Student: Which residue stands out at this site?

Tutor: A leucine in one of the target's loops, whose side chain and backbone are both within the binder's reach. The target is adenylyl-sulfate kinase from Rhodospirillales, and the binder is a 65-residue minibinder. All structures and binding outcomes here are computed, not measured.

Student: These are the starting sequences.

Target: MINRKTTNKAACVIWITGMSGSGKTTLASEIKSALETEGYNLLILDGDQVRDSYKEKLSFTRDDIFKNNLRIAKKCLSARDQHDVIIVPVISPYEKSRREVRKLLEPDFHLIYLKANIESLKERDPKGLYSAADAGLLKNLIGYCDSTPYEEPNKYELMINTSKGHSVKKASDKLFKYINDRVISCL

Binder: QPPIYYTPDRQFDTFEEMMAYMQEKYGKSSSARQILSNQTPEDLANPDAAQKLVAHLEELRRRQQ

Computed backbone of the complex, before any changes:
């Protein structure tokens, strides 16, 4: 289902950062469904899908992660006139990269940090990446492998704890309330 | 002598041929593509390592049904 854009204002960008398995894709999908039901036009720009859409495949070096984050931000710029809200579920592990993305997209840029402890991420392991890293088959899992750290954000608009014991429903409710109060109210 | 590369069901003369086969077989999964992109010729010249890789990718494929 595709709704028409409801306003002439450029889309607000909801940038959801967190480690693999922290719930980024799940929350993005739930918010998109809820807001589309209310008549809004939303786009999800998923970090993995954007990486796959280019001929030149970027690796997981710090420089290539930075380049990928900038590619996503530039896609946001080109898409803002077509949508009410753009949601970006992406690991986005580095402060410098997040600062540069914010500079390109502000003032209508919202950083949502999904915080989850490593025990919860390994227990979920929805993509099998943590088990692959433990087996020695993956050497660059962001935030888990020594060469590819995840730098916890020191600046964000909202933090949601998604560790074991924190329900997906409560996380969705928090994000939905934030978007209604700070994003939808300004359309 | 250049190494020969193996999966349980095939033999390959080059790393590139093995990777093309593995990417075709497992590459619909983004996590499988990420794991495969981490492999090096040195890693997979060891048949035990190649067997471990295949076993992991098969388990991942089973989980993602």
């Amino acid at each position: 289902m595709i709704n028409r854009k409801t306003t002439n204002k450029a889309a607000c960008v909801i940038w959801i950062t967190g480690m693999s398995g922290s719930g980024k894709t799940t929350l993005a999908s739930e918010i998109k469904s809820a807001l589309e039901t209310e008549g809004y036009n939303l786009l999800i720009l998923d970090g993995d899908q954007v990486r796959d859409s280019y001929k030149e495949k970027l690796s997981f070096t710090r420089d290539d992660i930075f380049k990928n984050n900038l590619r996503i931000a530039k896609k946001c710029l080109s898409a803002r006139d077509q949508h009410d809200v753009i949601i970006v579920p992406v690991i986005s592990p580095y402060e410098k990269s997040r600062r540069e993305v914010r500079k390109l997209l502000e003032p209508d840029f919202h950083l949502i940090y999904l915080k989850a402890n490593i025990e919860s991420l390994k227990e979920r392991d929805p993509k099998g990446l943590y088990s692959a890293a433990d087996a020695g088959l993956l050497k660059n899992l962001i935030g888990y492998c020594d060469s590819t750290p995840y730098e916890e954000p020191n600046k964000y608009e909202l933090m949601i704890n998604t560790s074991k014991g924190h329900s997906v429903k409560k996380a969705s409710d928090k994000l939905f309330k934030y978007i209604n109060d700070r994003v939808i109210s300004c359309l | 002598q250049p190494p020969i590369y193996y999966t349980p069901d095939r033999q390959f003369d080059t790393f590139e041929e093995m990777m093309a086969y593995m990417q075709e077989k497992y590459g619909k999964s983004s996590s499988a593509r990420q794991i495969l992109s981490n492999q090096t010729p040195e890693d997979l010249a060891n048949p035990d390592a190649a067997q471990k890789l295949v076993a992991h990718l098969e388990e991942l494929r089973r989980r993602q049904q």

How do they meet?

Tutor: That leucine is the target's Leu137. The binder approaches it and the surrounding stretch mainly with its second and fourth helices. Each step is compared with the incumbent, the best design so far.

Student: Is binding enhanced by leucine in place of Met22, together with serine in place of Asn38?

Tutor: No, it is predicted to be essentially unaltered, so the incumbent stays. Position 22, in the first helix, has no steady target contact either way. In the second helix, serine keeps Asn38's contact with the target's Leu138 and its hydrogen bond to the Lys139 backbone. It loses the bond to Asn140, which therefore seems dispensable.

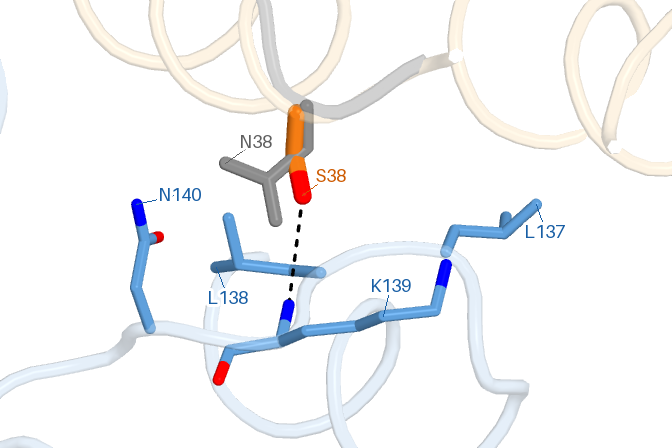
Serine (orange) in place of Asn38 (gray), with the target's Leu137, Leu138, Lys139 and Asn140 in blue. The close-ups each come from a single predicted structure, whose polar contacts are dashed; the text follows the consensus of the predictions, so the two can differ.

Student: Does tyrosine in place of Arg33 reduce the binder's hold?

Tutor: Yes, the predicted hold is greatly reduced. Arg33, in the second helix, forms a salt bridge with the target's Asp52. Uncharged tyrosine finds no lasting contact, and the binder shifts position, suggesting that the charge pair helps anchor it.

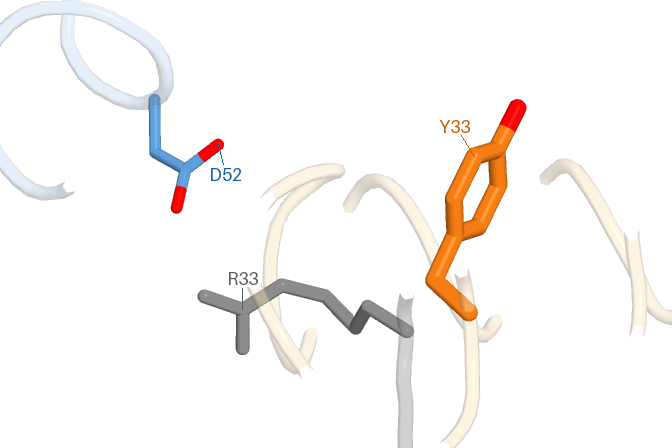
Tyrosine in place of Arg33, with the target's Asp52.

Student: What's tryptophan in place of Ile35 likely to do?

Tutor: Likely diminish binding severely. Ile35, also in the second helix, rests against the target's Leu129 and Ala132. With tryptophan, the prediction finds no reliable placement for the binder. The double ring may simply be too large for that space.

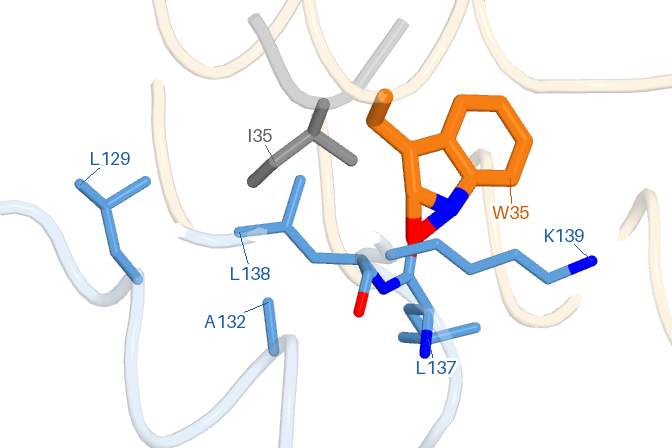
Tryptophan in place of Ile35, with target residues including Leu129 and Ala132.

Student: Is the variant with methionine in place of both Gln34 and His56 a poorer binder?

Tutor: No, it is predicted to be about equivalent, and the incumbent stays. Like glutamine, Met34 touches the target's Phe60 and Leu138, but it trades Leu129 for Asn140. In the fourth helix, Met56 keeps histidine's contacts with the target's Ser131, Ala132 and Leu137 while losing a hydrogen bond to the Gly128 backbone. Both mutations could be neutral, or they could cancel.

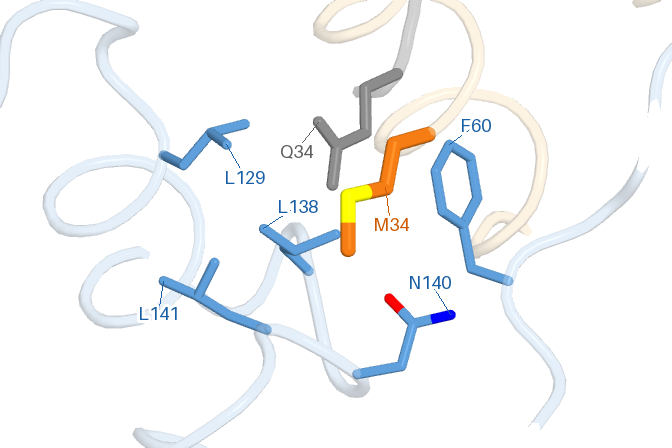
Methionine in place of Gln34, with target residues including Phe60, Leu129, Leu138 and Asn140.

Student: What consequence does tyrosine in place of Arg33 have when joined by phenylalanine in place of Ile35?

Tutor: Predicted binding becomes much weaker, with no dependable arrangement of the complex. Tyrosine is already very costly alone, so phenylalanine's share is unknown, but it offers no rescue.

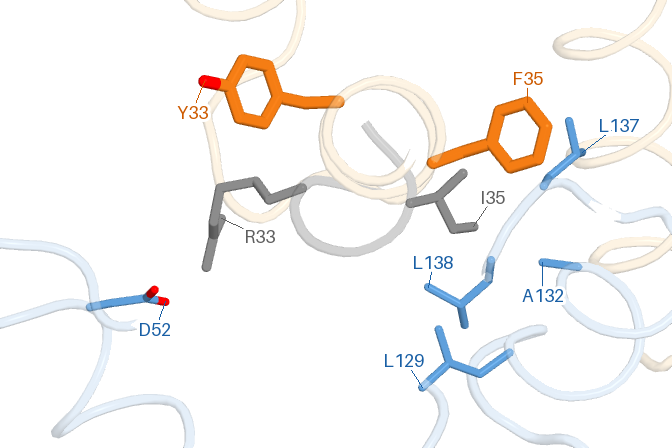
Phenylalanine in place of Ile35 and tyrosine in place of Arg33, overlaid on the earlier design's pose, with target residues including Asp52, Leu129 and Ala132.

Student: Is binding enhanced by leucine in place of Ile35, with serine in place of Leu53?

Tutor: No, it is predicted to be sharply diminished, and again the binder's position is uncertain. Leu53, in the fourth helix, lies against the target's Leu137, which small, polar serine would cover poorly. Leucine at 35 keeps the size but changes the branching. Either mutation, or both, could be responsible.

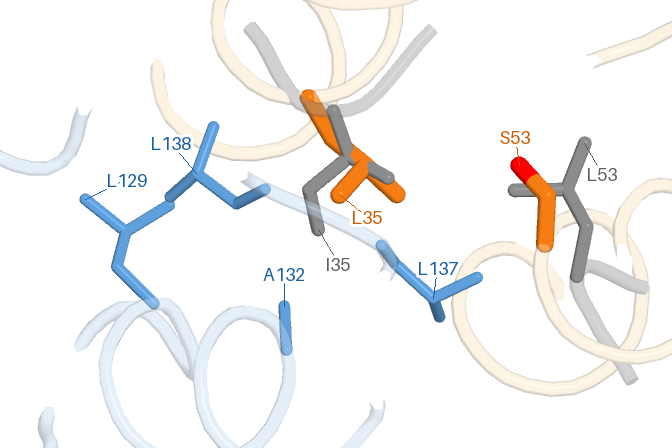
Leucine in place of Ile35 and serine in place of Leu53, with the target's Leu129, Ala132, Leu137 and Leu138.

Student: Does phenylalanine in place of His56 loosen the hold?

Tutor: No, the predicted hold becomes firmer, and this variant is now the incumbent. Phenylalanine gives up the hydrogen bond to the target's Gly128 but still lies against Ser131, Ala132 and Leu137. A nonpolar ring plausibly suits this largely hydrophobic patch better than histidine. Methionine's earlier tie hints that shape matters too, although it came with another mutation.

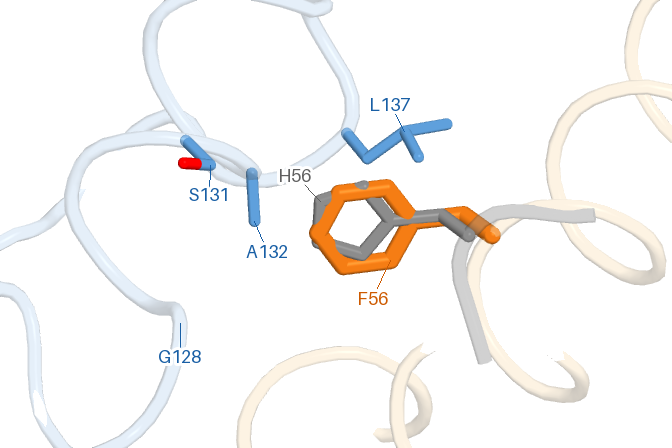
Phenylalanine in place of His56, with the target's Gly128, Ser131, Ala132 and Leu137.

Student: What are leucine in place of Lys52 and tyrosine in place of Leu53 likely to do?

Tutor: Likely diminish binding a great deal. In the incumbent, the binder's Lys52, in the fourth helix, touches the target's Ala135 and hydrogen-bonds to its backbone. Leucine keeps neither interaction. Tyr53 still reaches Leu137, so the visible loss is at 52, though tyrosine may contribute.

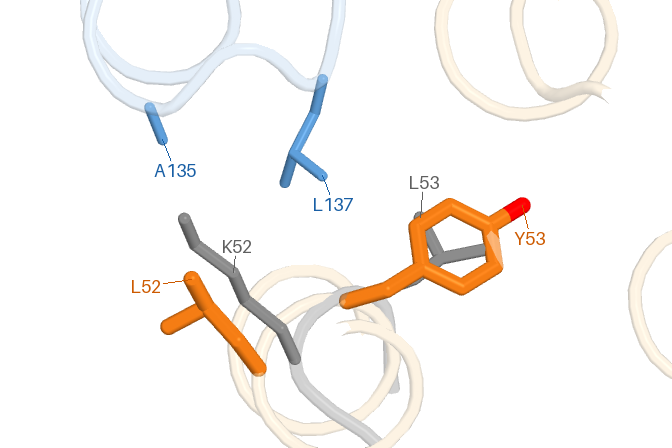
Leucine in place of Lys52 and tyrosine in place of Leu53, with the target's Ala135 and Leu137.

Student: Is the variant with only methionine in place of Lys52 a poorer binder than the incumbent?

Tutor: Yes, poorer in the prediction. Methionine merely grazes the target's Ala135 and Leu137. Like leucine, it lacks an amino group to donate a hydrogen bond, suggesting that lysine's tip matters as well as its length.

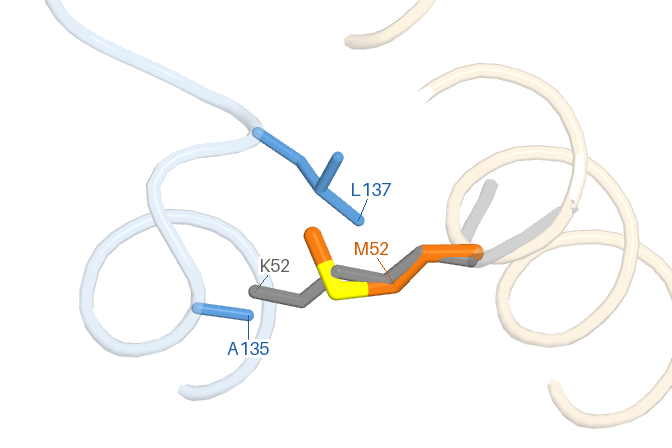
Methionine in place of Lys52, with the target's Ala135 and Leu137.

Student: What follows from phenylalanine in place of Leu53, with asparagine in place of Gln64?

Tutor: Modelled binding becomes weaker. Phe53 still meets the target's Leu137, but the neighboring Lys52 loses its bond to Ala135. Position 64, near the binder's end, only brushes the target either way. The ring may disturb its neighbor, but this pair cannot establish that.

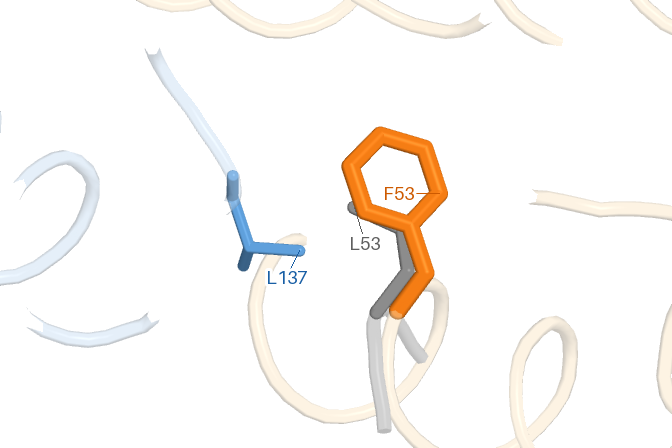
Phenylalanine in place of Leu53, with the target's Leu137.

Student: Is binding enhanced by asparagine in place of Leu60, combined with tyrosine in place of Arg33?

Tutor: No, it is predicted to be greatly diminished. The salt bridge to the target's Asp52 disappears again, which could explain the whole loss. The binder's position 60, in the fourth helix, only skims the target's Lys127 and Gly128 before and after, so we learn little about asparagine.

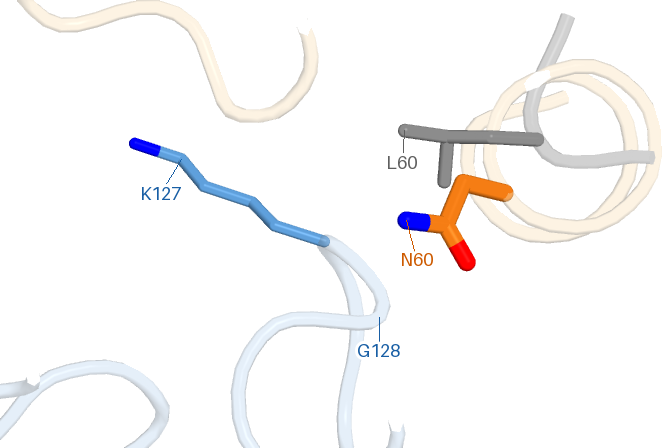
Asparagine in place of Leu60, with the target's Lys127 and Gly128.

Student: Does serine in place of Asn38, on its own, reduce the hold?

Tutor: No, the predicted hold is about the same, so the incumbent keeps asparagine. This time serine trades the contacts with the target's Leu138, Lys139 and Asn140 for a hydrogen bond to the Leu137 backbone. The loop apparently accepts either small polar partner.

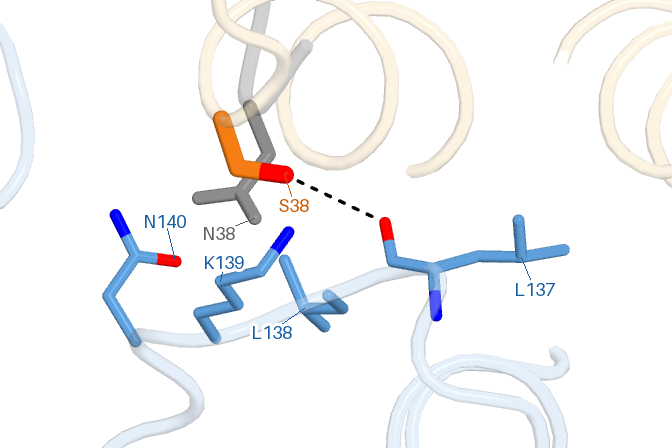
Serine in place of Asn38, with the target's Leu137, Leu138, Lys139 and Asn140.

Student: What's alanine in place of Gln39 likely to do?

Tutor: Likely diminish binding. From the loop after the second helix, Gln39 hydrogen-bonds to the backbone of the target's Leu137. Alanine has neither the reach nor the polar group, and the missing bond probably explains the decline.

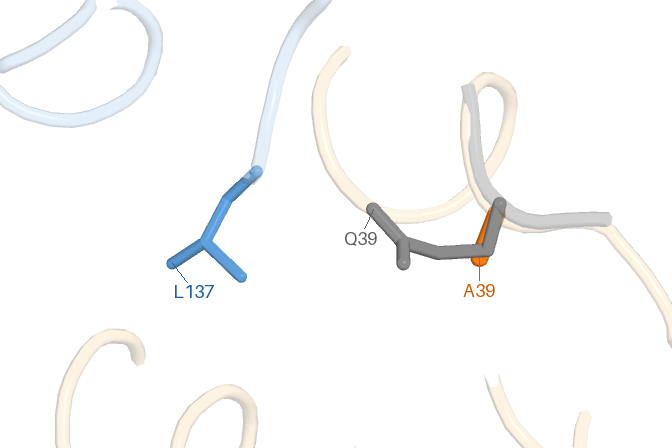
Alanine in place of Gln39, with the target's Leu137.

Student: Is the variant with glutamate in place of Asp43 and leucine in place of Gln64 a poorer binder?

Tutor: No, it is predicted to be a better one, and both mutations join the incumbent. Glu43, in the third helix, preserves aspartate's salt bridge with the target's Lys139. Leu64, like glutamine, has only marginal contact with Pro126 and Lys127. The contacts don't explain the gain or show which mutation supplies it.

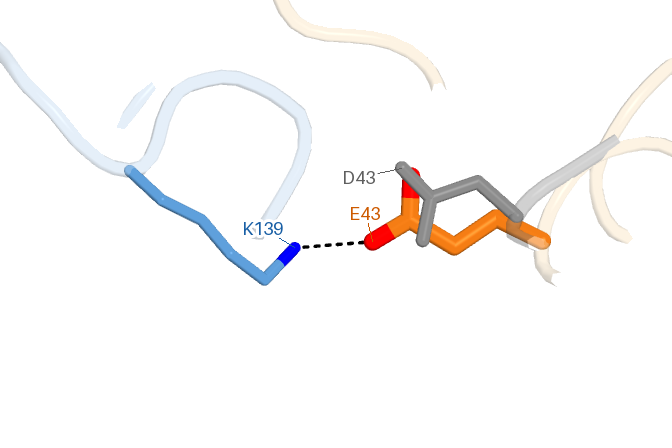
Glutamate in place of Asp43, with the target's Lys139.

Student: What consequence does glycine in place of Ser31 have, together with histidine in place of Ala49?

Tutor: Predicted binding becomes stronger, and both are kept. In the second helix, glycine loses serine's hydrogen bond to the target's Lys127 backbone and most of its contact with Lys127 and Leu129. In the fourth, His49 reaches the target's Leu137, where alanine has no steady contact, and the binder's Lys52 now leans on that leucine too. Fuller burial of Leu137 may outweigh the losses, but neither mutation is tested alone.

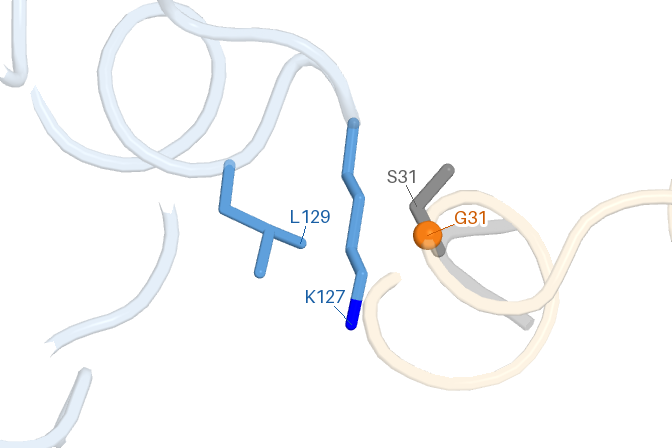
Glycine in place of Ser31, with the target's Lys127 and Leu129.

Student: Which design is best overall?

Tutor: This last one, carrying Gly31, Glu43, His49, Phe56 and Leu64. It is predicted to bind far better than the start, with a confidently modelled interface.

Final binder: QPPIYYTPDRQFDTFEEMMAYMQEKYGKSSGARQILSNQTPEELANPDHAQKLVAFLEELRRRLQ

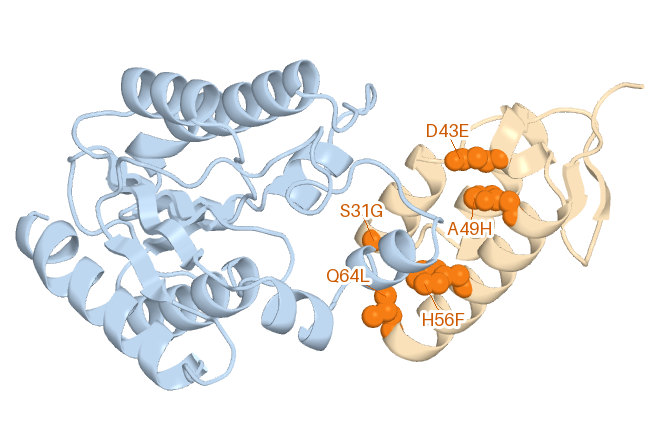
The final complex, with the target pale blue, the binder pale orange and side chains that differ from the start as orange spheres.

Student: So what does this target want from a binder?

Tutor: The predictions favor surrounding its Leu137, here with the binder's His49, Lys52, Leu53 and Phe56, with a nonpolar ring preferred over histidine at 56. They favor keeping compact, hydrophobic Ile35 against the target's Leu129 and Ala132.

Around that core, they favor long hydrogen-bond donors: Gln39 for the target's Leu137 backbone and Lys52 for its Ala135 backbone. Arg33 supplies a positive charge for the target's Asp52, and an acidic residue at 43 pairs with its Lys139. Position 38 accepts asparagine or serine.

They disfavor tyrosine at 33, tryptophan at 35, alanine at 39 and a purely hydrophobic side chain at 52. Every replacement for Leu53 also fares worse, though always alongside another mutation, so leucine is the cautious choice.